Student: The target is an Imm10 family immunity protein from Enterobacterales.

Target sequence: MSDMESVVRFSANFINCYTEDDVPVIGIGDDPNEPEHYIIISQFIDIDESIDESIGFQGHFFDAEVSNAISKLELNKNQLLINIKSDKMEKIKAHKIHIKIDVSKEKFQLLIEYIQNIFSQSTVVIEITNT

Starting antibody Fv, numbered sequentially along each chain: VH: QVQLVESGGGVVQPGRSLRLSCAASGFFFQIYNMHWVRQTPDRGLEWVAIIRYEEGEQFYADSVKGRFTISRDNYKNTLYLQMNSLRAEDTAVYFCARSILSRGPRVLIKYWGQGTLVTVSS VL: DIQMTQSPSTLSASVGDRVTITCRASQSISNYLAWYQQKPGKAPKLLIYKASTLQTGVPSRFSGSGSGTEFTLTISGLQPDDFVTYYCLQYDSLPTFGQGTKVEIK

Folding the sequences together gives this model.
């Protein structure tokens, strides 16, 4: 049947955002130590390429980190939607990731700050709406 | 708070094997390059091996290549060193170490465990 | 392999002194040099990376300089806790350490 049904969906009650040696990292998942469902987004400073190529994406549903994977990111207080670039869909095994978010206001605000920080110089379309 | 706790050191005879473990906590283990470094009073610090993030490539010092195997279990947040065909010169304190968060070839060692002693003697 | 030659092996000094430790690389490593401090029975602690960048929480009396093949660690105004061992590390390629420098009380 059609690959258009390749949407990954999960719930997350854990967000950990940190910066180490100028590398911002976003971790989102269902457990702080041994998550069954998760994503990780990082912006590396030692990639001699565009900002887009410096952004790494990992998730529980595919084998290895994929750079320059995200075309669009939409965030509101209930959910995070991530659209995958067409040339990366086969490696990531998904067209879209839909994460239902249940975290504190403080954690949600930190997530906004990190998304803006990681993607500010990128070509990724960012939409943050009514929070 | 990054924590690295080594275990599995001990006294072994030459030609035998030993497996070291390093339990990691306080960071997303799978996204970091990990190292083993050893130390003796007469030779000081000697880098032994690296395993790249995820299930990445392994690289070894010439002194241990073919005898030692570095590996990782990203589900258990554990780094391993399998040491085969041990020699007297392998006697050292072995440190587990984590690099900075990086993807390029240059990997700076930043955090260290407290080490585990391996003694190879007859 | 890149060889790191660290000197001196032992350095005698007094509290308050300014001391300098040198590392020389067998080939250019640009600025990919780190300095570590190690107290007896403890793991090494990162002091400086990229030749001159102070690691967070390291006192400003520590400074690093150099590029290419010649590098120095300077401690200005030695404190009692500074009489320990220091190592350089190149990380331009697979890491290699210098032989270490023990700083001793005169």

Tutor: All structures and binding effects here are computed predictions rather than measurements.

Student: What does heavy-chain F28L/Y53F do in the first round?

Tutor: Predicted affinity rises, making this the running best. In CDR-H1, L28 keeps target Y18 and G27 but gives up phenylalanine's contacts with N16, V25 and I40. In CDR-H2, removing the hydroxyl lets F53 reach target F44 and Q58 as well as E65. This round cannot apportion the credit.

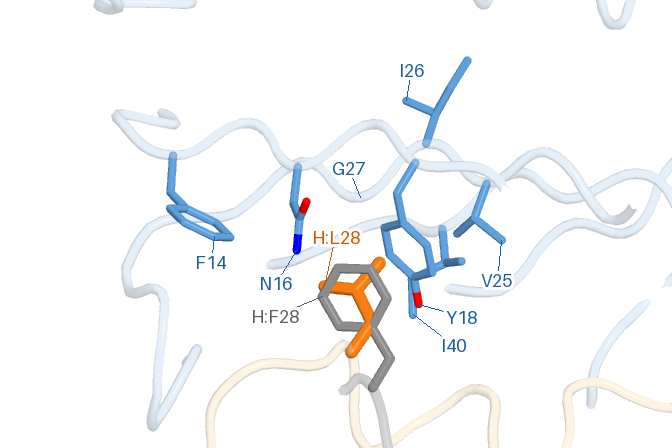
Heavy-chain F28L near target Y18, V25 and G27, with the old side chain gray, the new orange and target residues blue. Dashes in these pictures mark polar contacts in a single prediction; the text goes by what most predictions agree on, which may be fewer bonds.

Student: What about heavy-chain L28S?

Tutor: It ranks far worse. Leucine rests against target Y18 and G27, whereas serine makes no lasting contact and the pose shifts. A small polar group probably cannot anchor the loop here.

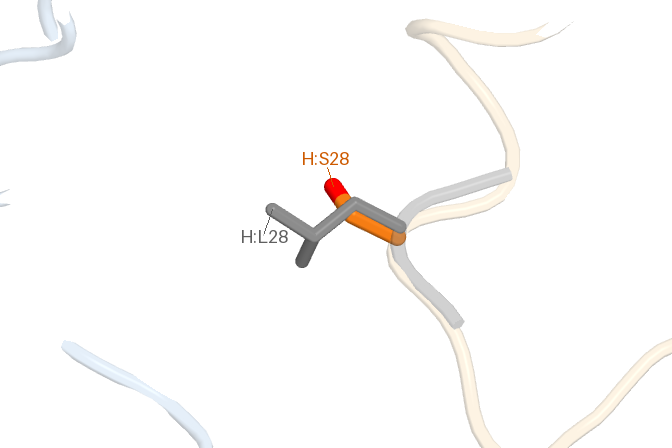
Heavy-chain L28S, with the old binder laid onto the new pose and no target residue near enough to draw.

Student: And heavy-chain I100T, in CDR-H3?

Tutor: Predicted binding is improved, and T100 is carried forward. Both side chains touch target D21, so the contacts don't explain the gain, though polar threonine may be a better neighbor for a carboxylate.

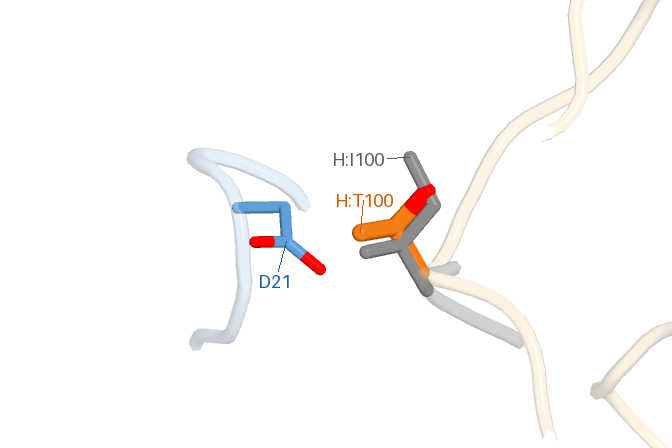
Heavy-chain I100T beside target D21.

Student: How does heavy-chain F53L fare?

Tutor: The calculation strongly disfavors it. Leucine still meets target F44 and E65, but heavy-chain E54 loses its backbone hydrogen bond with E65, and heavy-chain I31 leaves F44. The flat ring may support the surrounding contacts better.

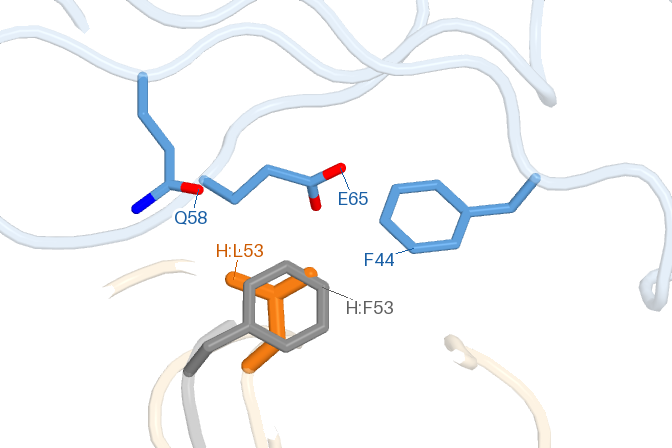
Heavy-chain F53L near target F44, Q58 and E65.

Student: What happens with heavy-chain I31V?

Tutor: It is predicted to boost binding and joins the running best. This CDR-H1 residue trades target V25 and F44 for I40. Heavy-chain L28 now reaches V25 and forms a backbone hydrogen bond to target Y18, while heavy-chain framework N77 bonds to the backbone of target P32. The shorter side chain may let the loop settle closer.

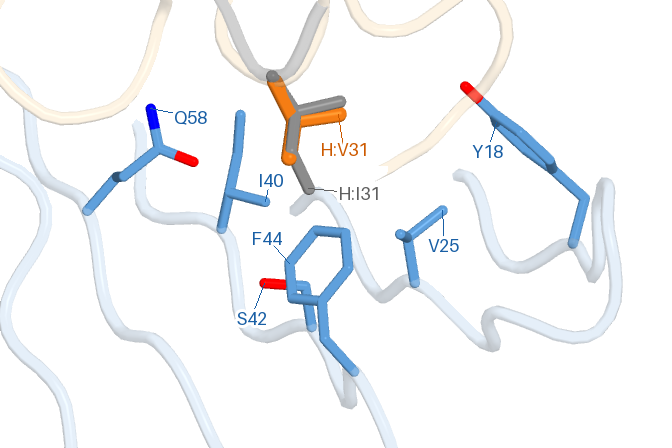
Heavy-chain I31V near target V25, I40 and F44.

Student: Next, heavy-chain L28V?

Tutor: Predicted binding is essentially unchanged, so L28 stays. Valine preserves the bond to target Y18 and the packing on Y18 and V25, exchanging G27 for N16 and I40. Either branched aliphatic residue seems to suit these strands.

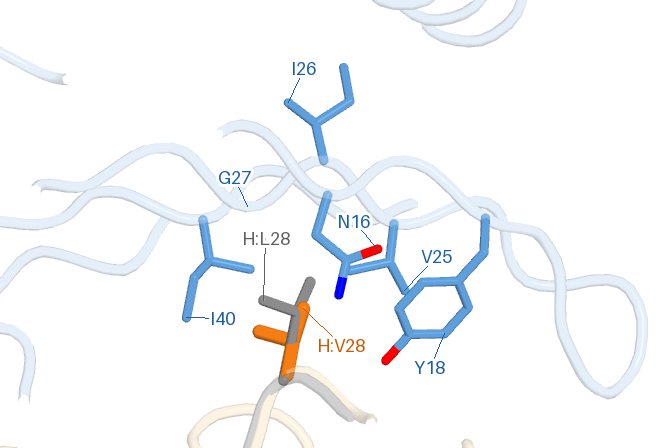
Heavy-chain L28V near target N16, Y18, V25 and I40.

Student: What does heavy-chain F53L/S102D give?

Tutor: Predicted affinity falls sharply. L53 loses target F44 and E65 and only grazes Q58, and the backbone bond between heavy-chain E54 and E65 disappears. Heavy-chain 102, in CDR-H3, only brushes F44 as either residue. F53L was already costly alone, so aspartate's share is unclear.

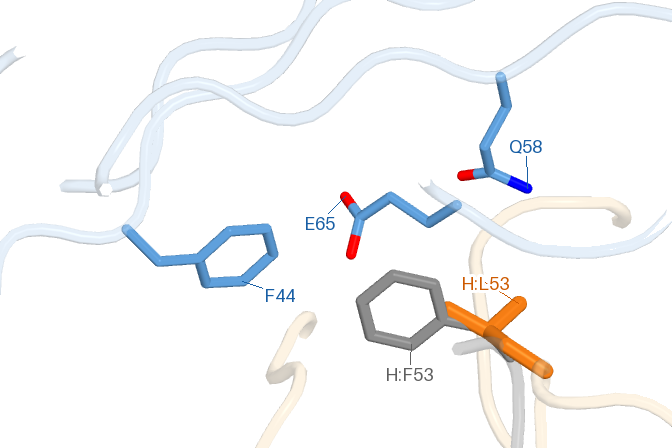
Heavy-chain F53L near target F44, Q58 and E65.

Student: And restoring phenylalanine with heavy-chain L28F?

Tutor: That ranks much worse. The ring adds target F14, N16 and I40, but the backbone bond to Y18 goes. In the heavy-chain framework, Y75 loses target E36, and N77 loses P32 and N33. The extra bulk probably disturbs how the antibody sits, despite the wider local contact.

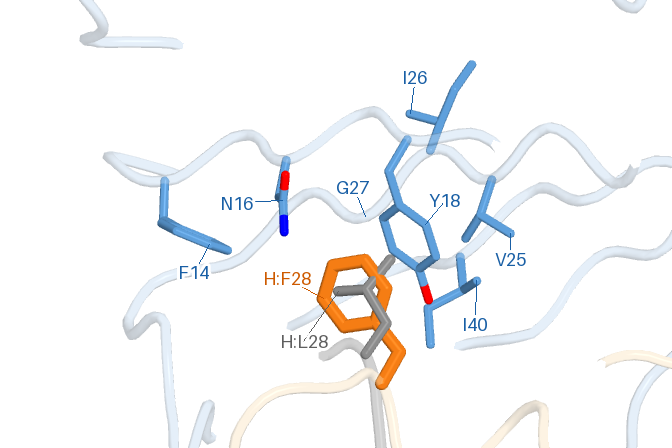
Heavy-chain L28F near target F14, N16, Y18 and I40.

Student: How about heavy-chain S102Q/R103K?

Tutor: It ranks about level, and the running best stands. Q102 remains at the edge of target F44. Like arginine, K103 packs against F44, forms a salt bridge with target E65 and hydrogen-bonds to S67, though it lacks the bond to E53's backbone. Keeping a long, positive side chain may be enough.

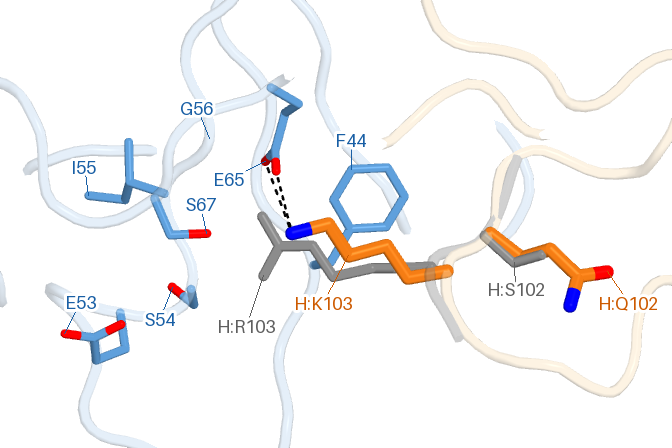
Heavy-chain S102Q/R103K near target F44, E53, E65 and S67.

Student: What follows from heavy-chain L101M?

Tutor: Predicted binding is reduced. Methionine retains this CDR-H3 leucine's packing on target E20, V23, V25 and F44, and its backbone bond to D21. Nearby contacts rearrange, with heavy-chain L28 losing target V25 and heavy-chain V31 moving from I40 to F44. Leucine's branched shape may fit better, but the contacts give no clear cause.

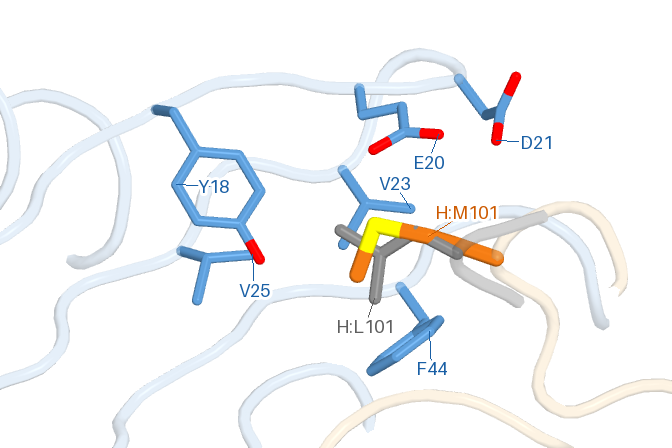
Heavy-chain L101M near target V23, V25 and F44.

Student: What about heavy-chain Y32H/L101E?

Tutor: The pair is heavily disfavored by the calculation, and no reliable pose emerges. In the running best, Y32 of CDR-H1 packs against and hydrogen-bonds to target Y18 and E20. Histidine may fall short of them, while E101 would bring negative charge to a hydrophobic patch bordered by acids. Neither substitution can be singled out.

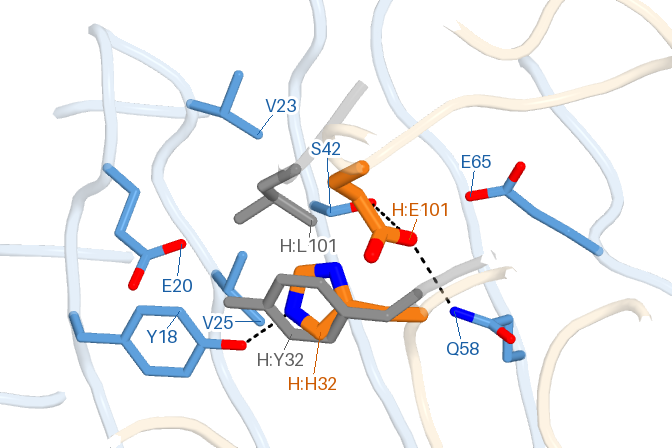
Heavy-chain Y32H/L101E near target Y18, E20, V23 and V25.

Student: And heavy-chain L101A?

Tutor: Predicted affinity falls steeply. Alanine keeps only target V23, losing E20, V25, F44 and the backbone bond to D21. A methyl group is probably too small to cover the patch.

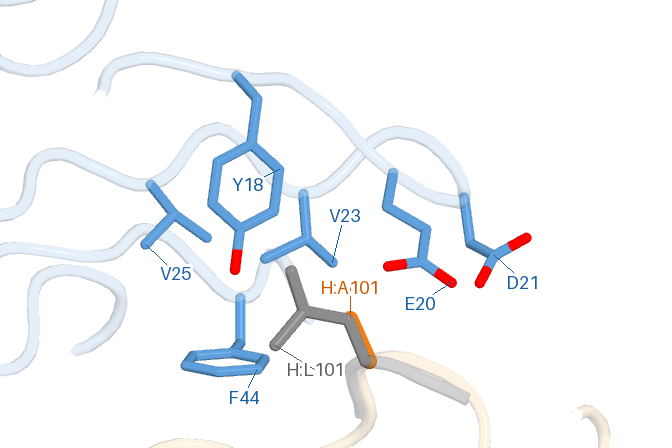
Heavy-chain L101A near target V23, V25 and F44.

Student: What does heavy-chain Y111F do?

Tutor: It leaves predicted binding about the same and isn't kept. Either ring at this CDR-H3 position only skims target E20, so the hydroxyl appears to contribute little.

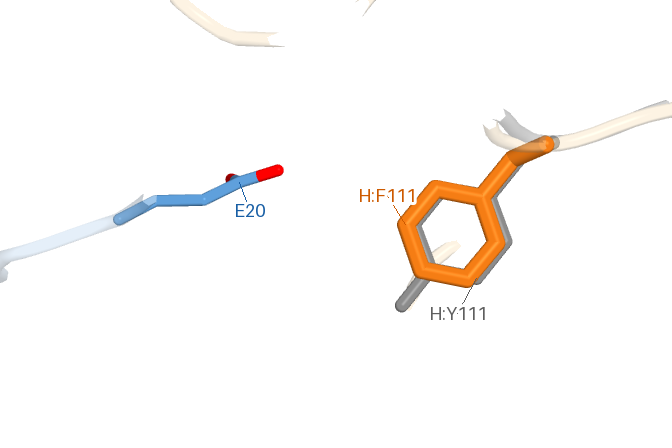
Heavy-chain Y111F beside target E20.

Student: How does heavy-chain R98E fare?

Tutor: It is predicted to diminish binding greatly. CDR-H3 loses a salt bridge with target E20 and places a like charge beside it, which likely repels. Heavy-chain L28 also loses its hold on target Y18's hydrogen bond, V25 and G27.

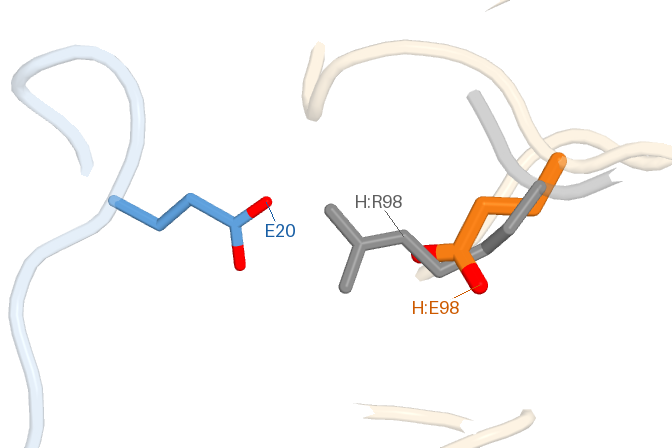
Heavy-chain R98E beside target E20.

Student: What about heavy-chain F53Y/R103L?

Tutor: This ranks far worse, with no dependable pose from which to read new contacts. Leucine cannot supply R103's salt bridge to target E65 or its side-chain hydrogen bonds, and Y53 adds a hydroxyl where F53 meets target F44 and E65. Either could contribute.

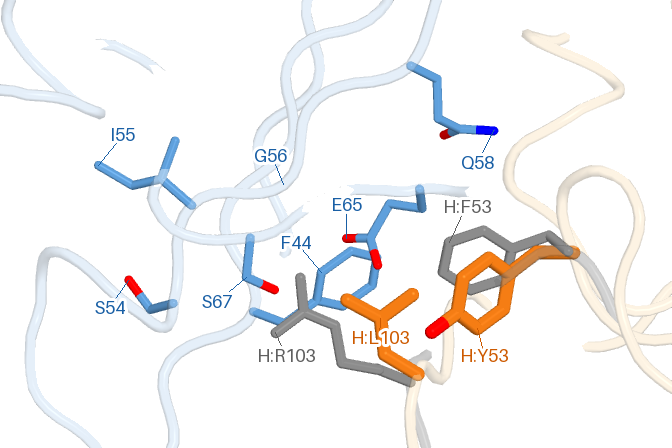
Heavy-chain F53Y/R103L laid onto the earlier design's pose, near target F44, E65 and S67.

Student: And heavy-chain F53Y alone?

Tutor: Predicted binding is greatly reduced. Tyrosine loses target F44 and makes only glancing contact with E65, while heavy-chain L28 loses V25, G27 and its bond to Y18. The hydroxyl seems to fit poorly, with effects reaching CDR-H1.

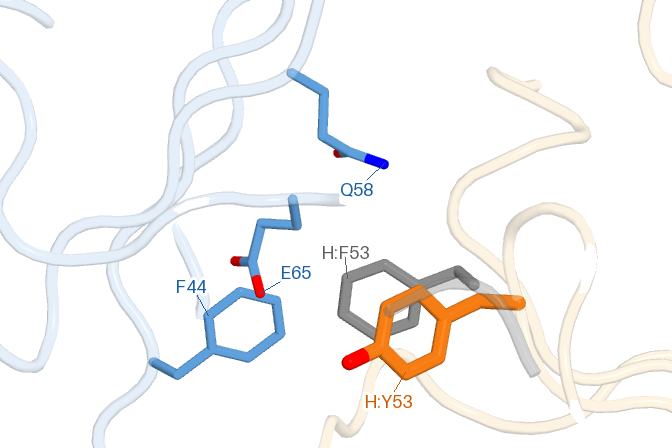
Heavy-chain F53Y near target F44, Q58 and E65.

Student: Which design is best overall?

Tutor: The one carrying heavy-chain F28L/I31V/Y53F/I100T. It ranks far better than the start, with a confidently predicted interface.

Final sequence: VH: QVQLVESGGGVVQPGRSLRLSCAASGFLFQVYNMHWVRQTPDRGLEWVAIIRFEEGEQFYADSVKGRFTISRDNYKNTLYLQMNSLRAEDTAVYFCARSTLSRGPRVLIKYWGQGTLVTVSS VL: DIQMTQSPSTLSASVGDRVTITCRASQSISNYLAWYQQKPGKAPKLLIYKASTLQTGVPSRFSGSGSGTEFTLTISGLQPDDFVTYYCLQYDSLPTFGQGTKVEIK

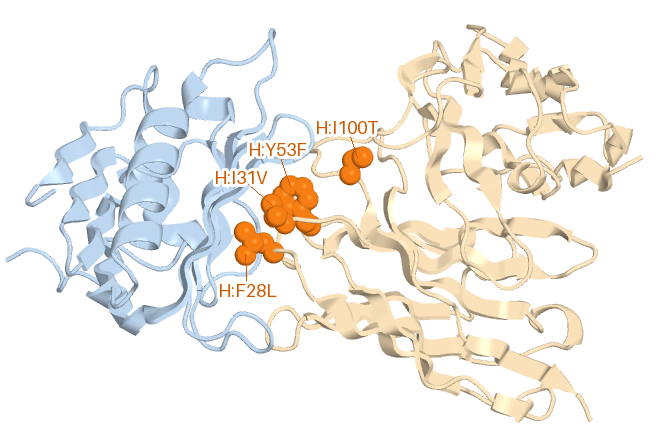
The final complex, with the target pale blue, the binder pale orange and side chains differing from the start as orange spheres.

Student: So what does this target want from a binder?

Tutor: The predictions favor closely fitted hydrophobic residues on its strands and positive charges facing its acids, all supplied here by the heavy chain. Heavy-chain 28 suits leucine or valine against target Y18 and V25, and heavy-chain 31 suits valine against I40. Phenylalanine at heavy-chain 53 meets target F44 and E65, while leucine at heavy-chain 101 covers V23, V25 and F44.

Among the polar contacts, heavy-chain R98 pairs with target E20, heavy-chain 103 appears to accept arginine or lysine opposite E65, and heavy-chain 100 prefers threonine to isoleucine beside D21. Heavy-chain Y32 bonds to target Y18 and E20, and heavy-chain K110 pairs with E20 and D21, though neither is varied alone.

On the heavy chain, the predictions argue against serine or phenylalanine at 28, leucine or tyrosine at 53, alanine or, less severely, methionine at 101, and a negative charge at 98.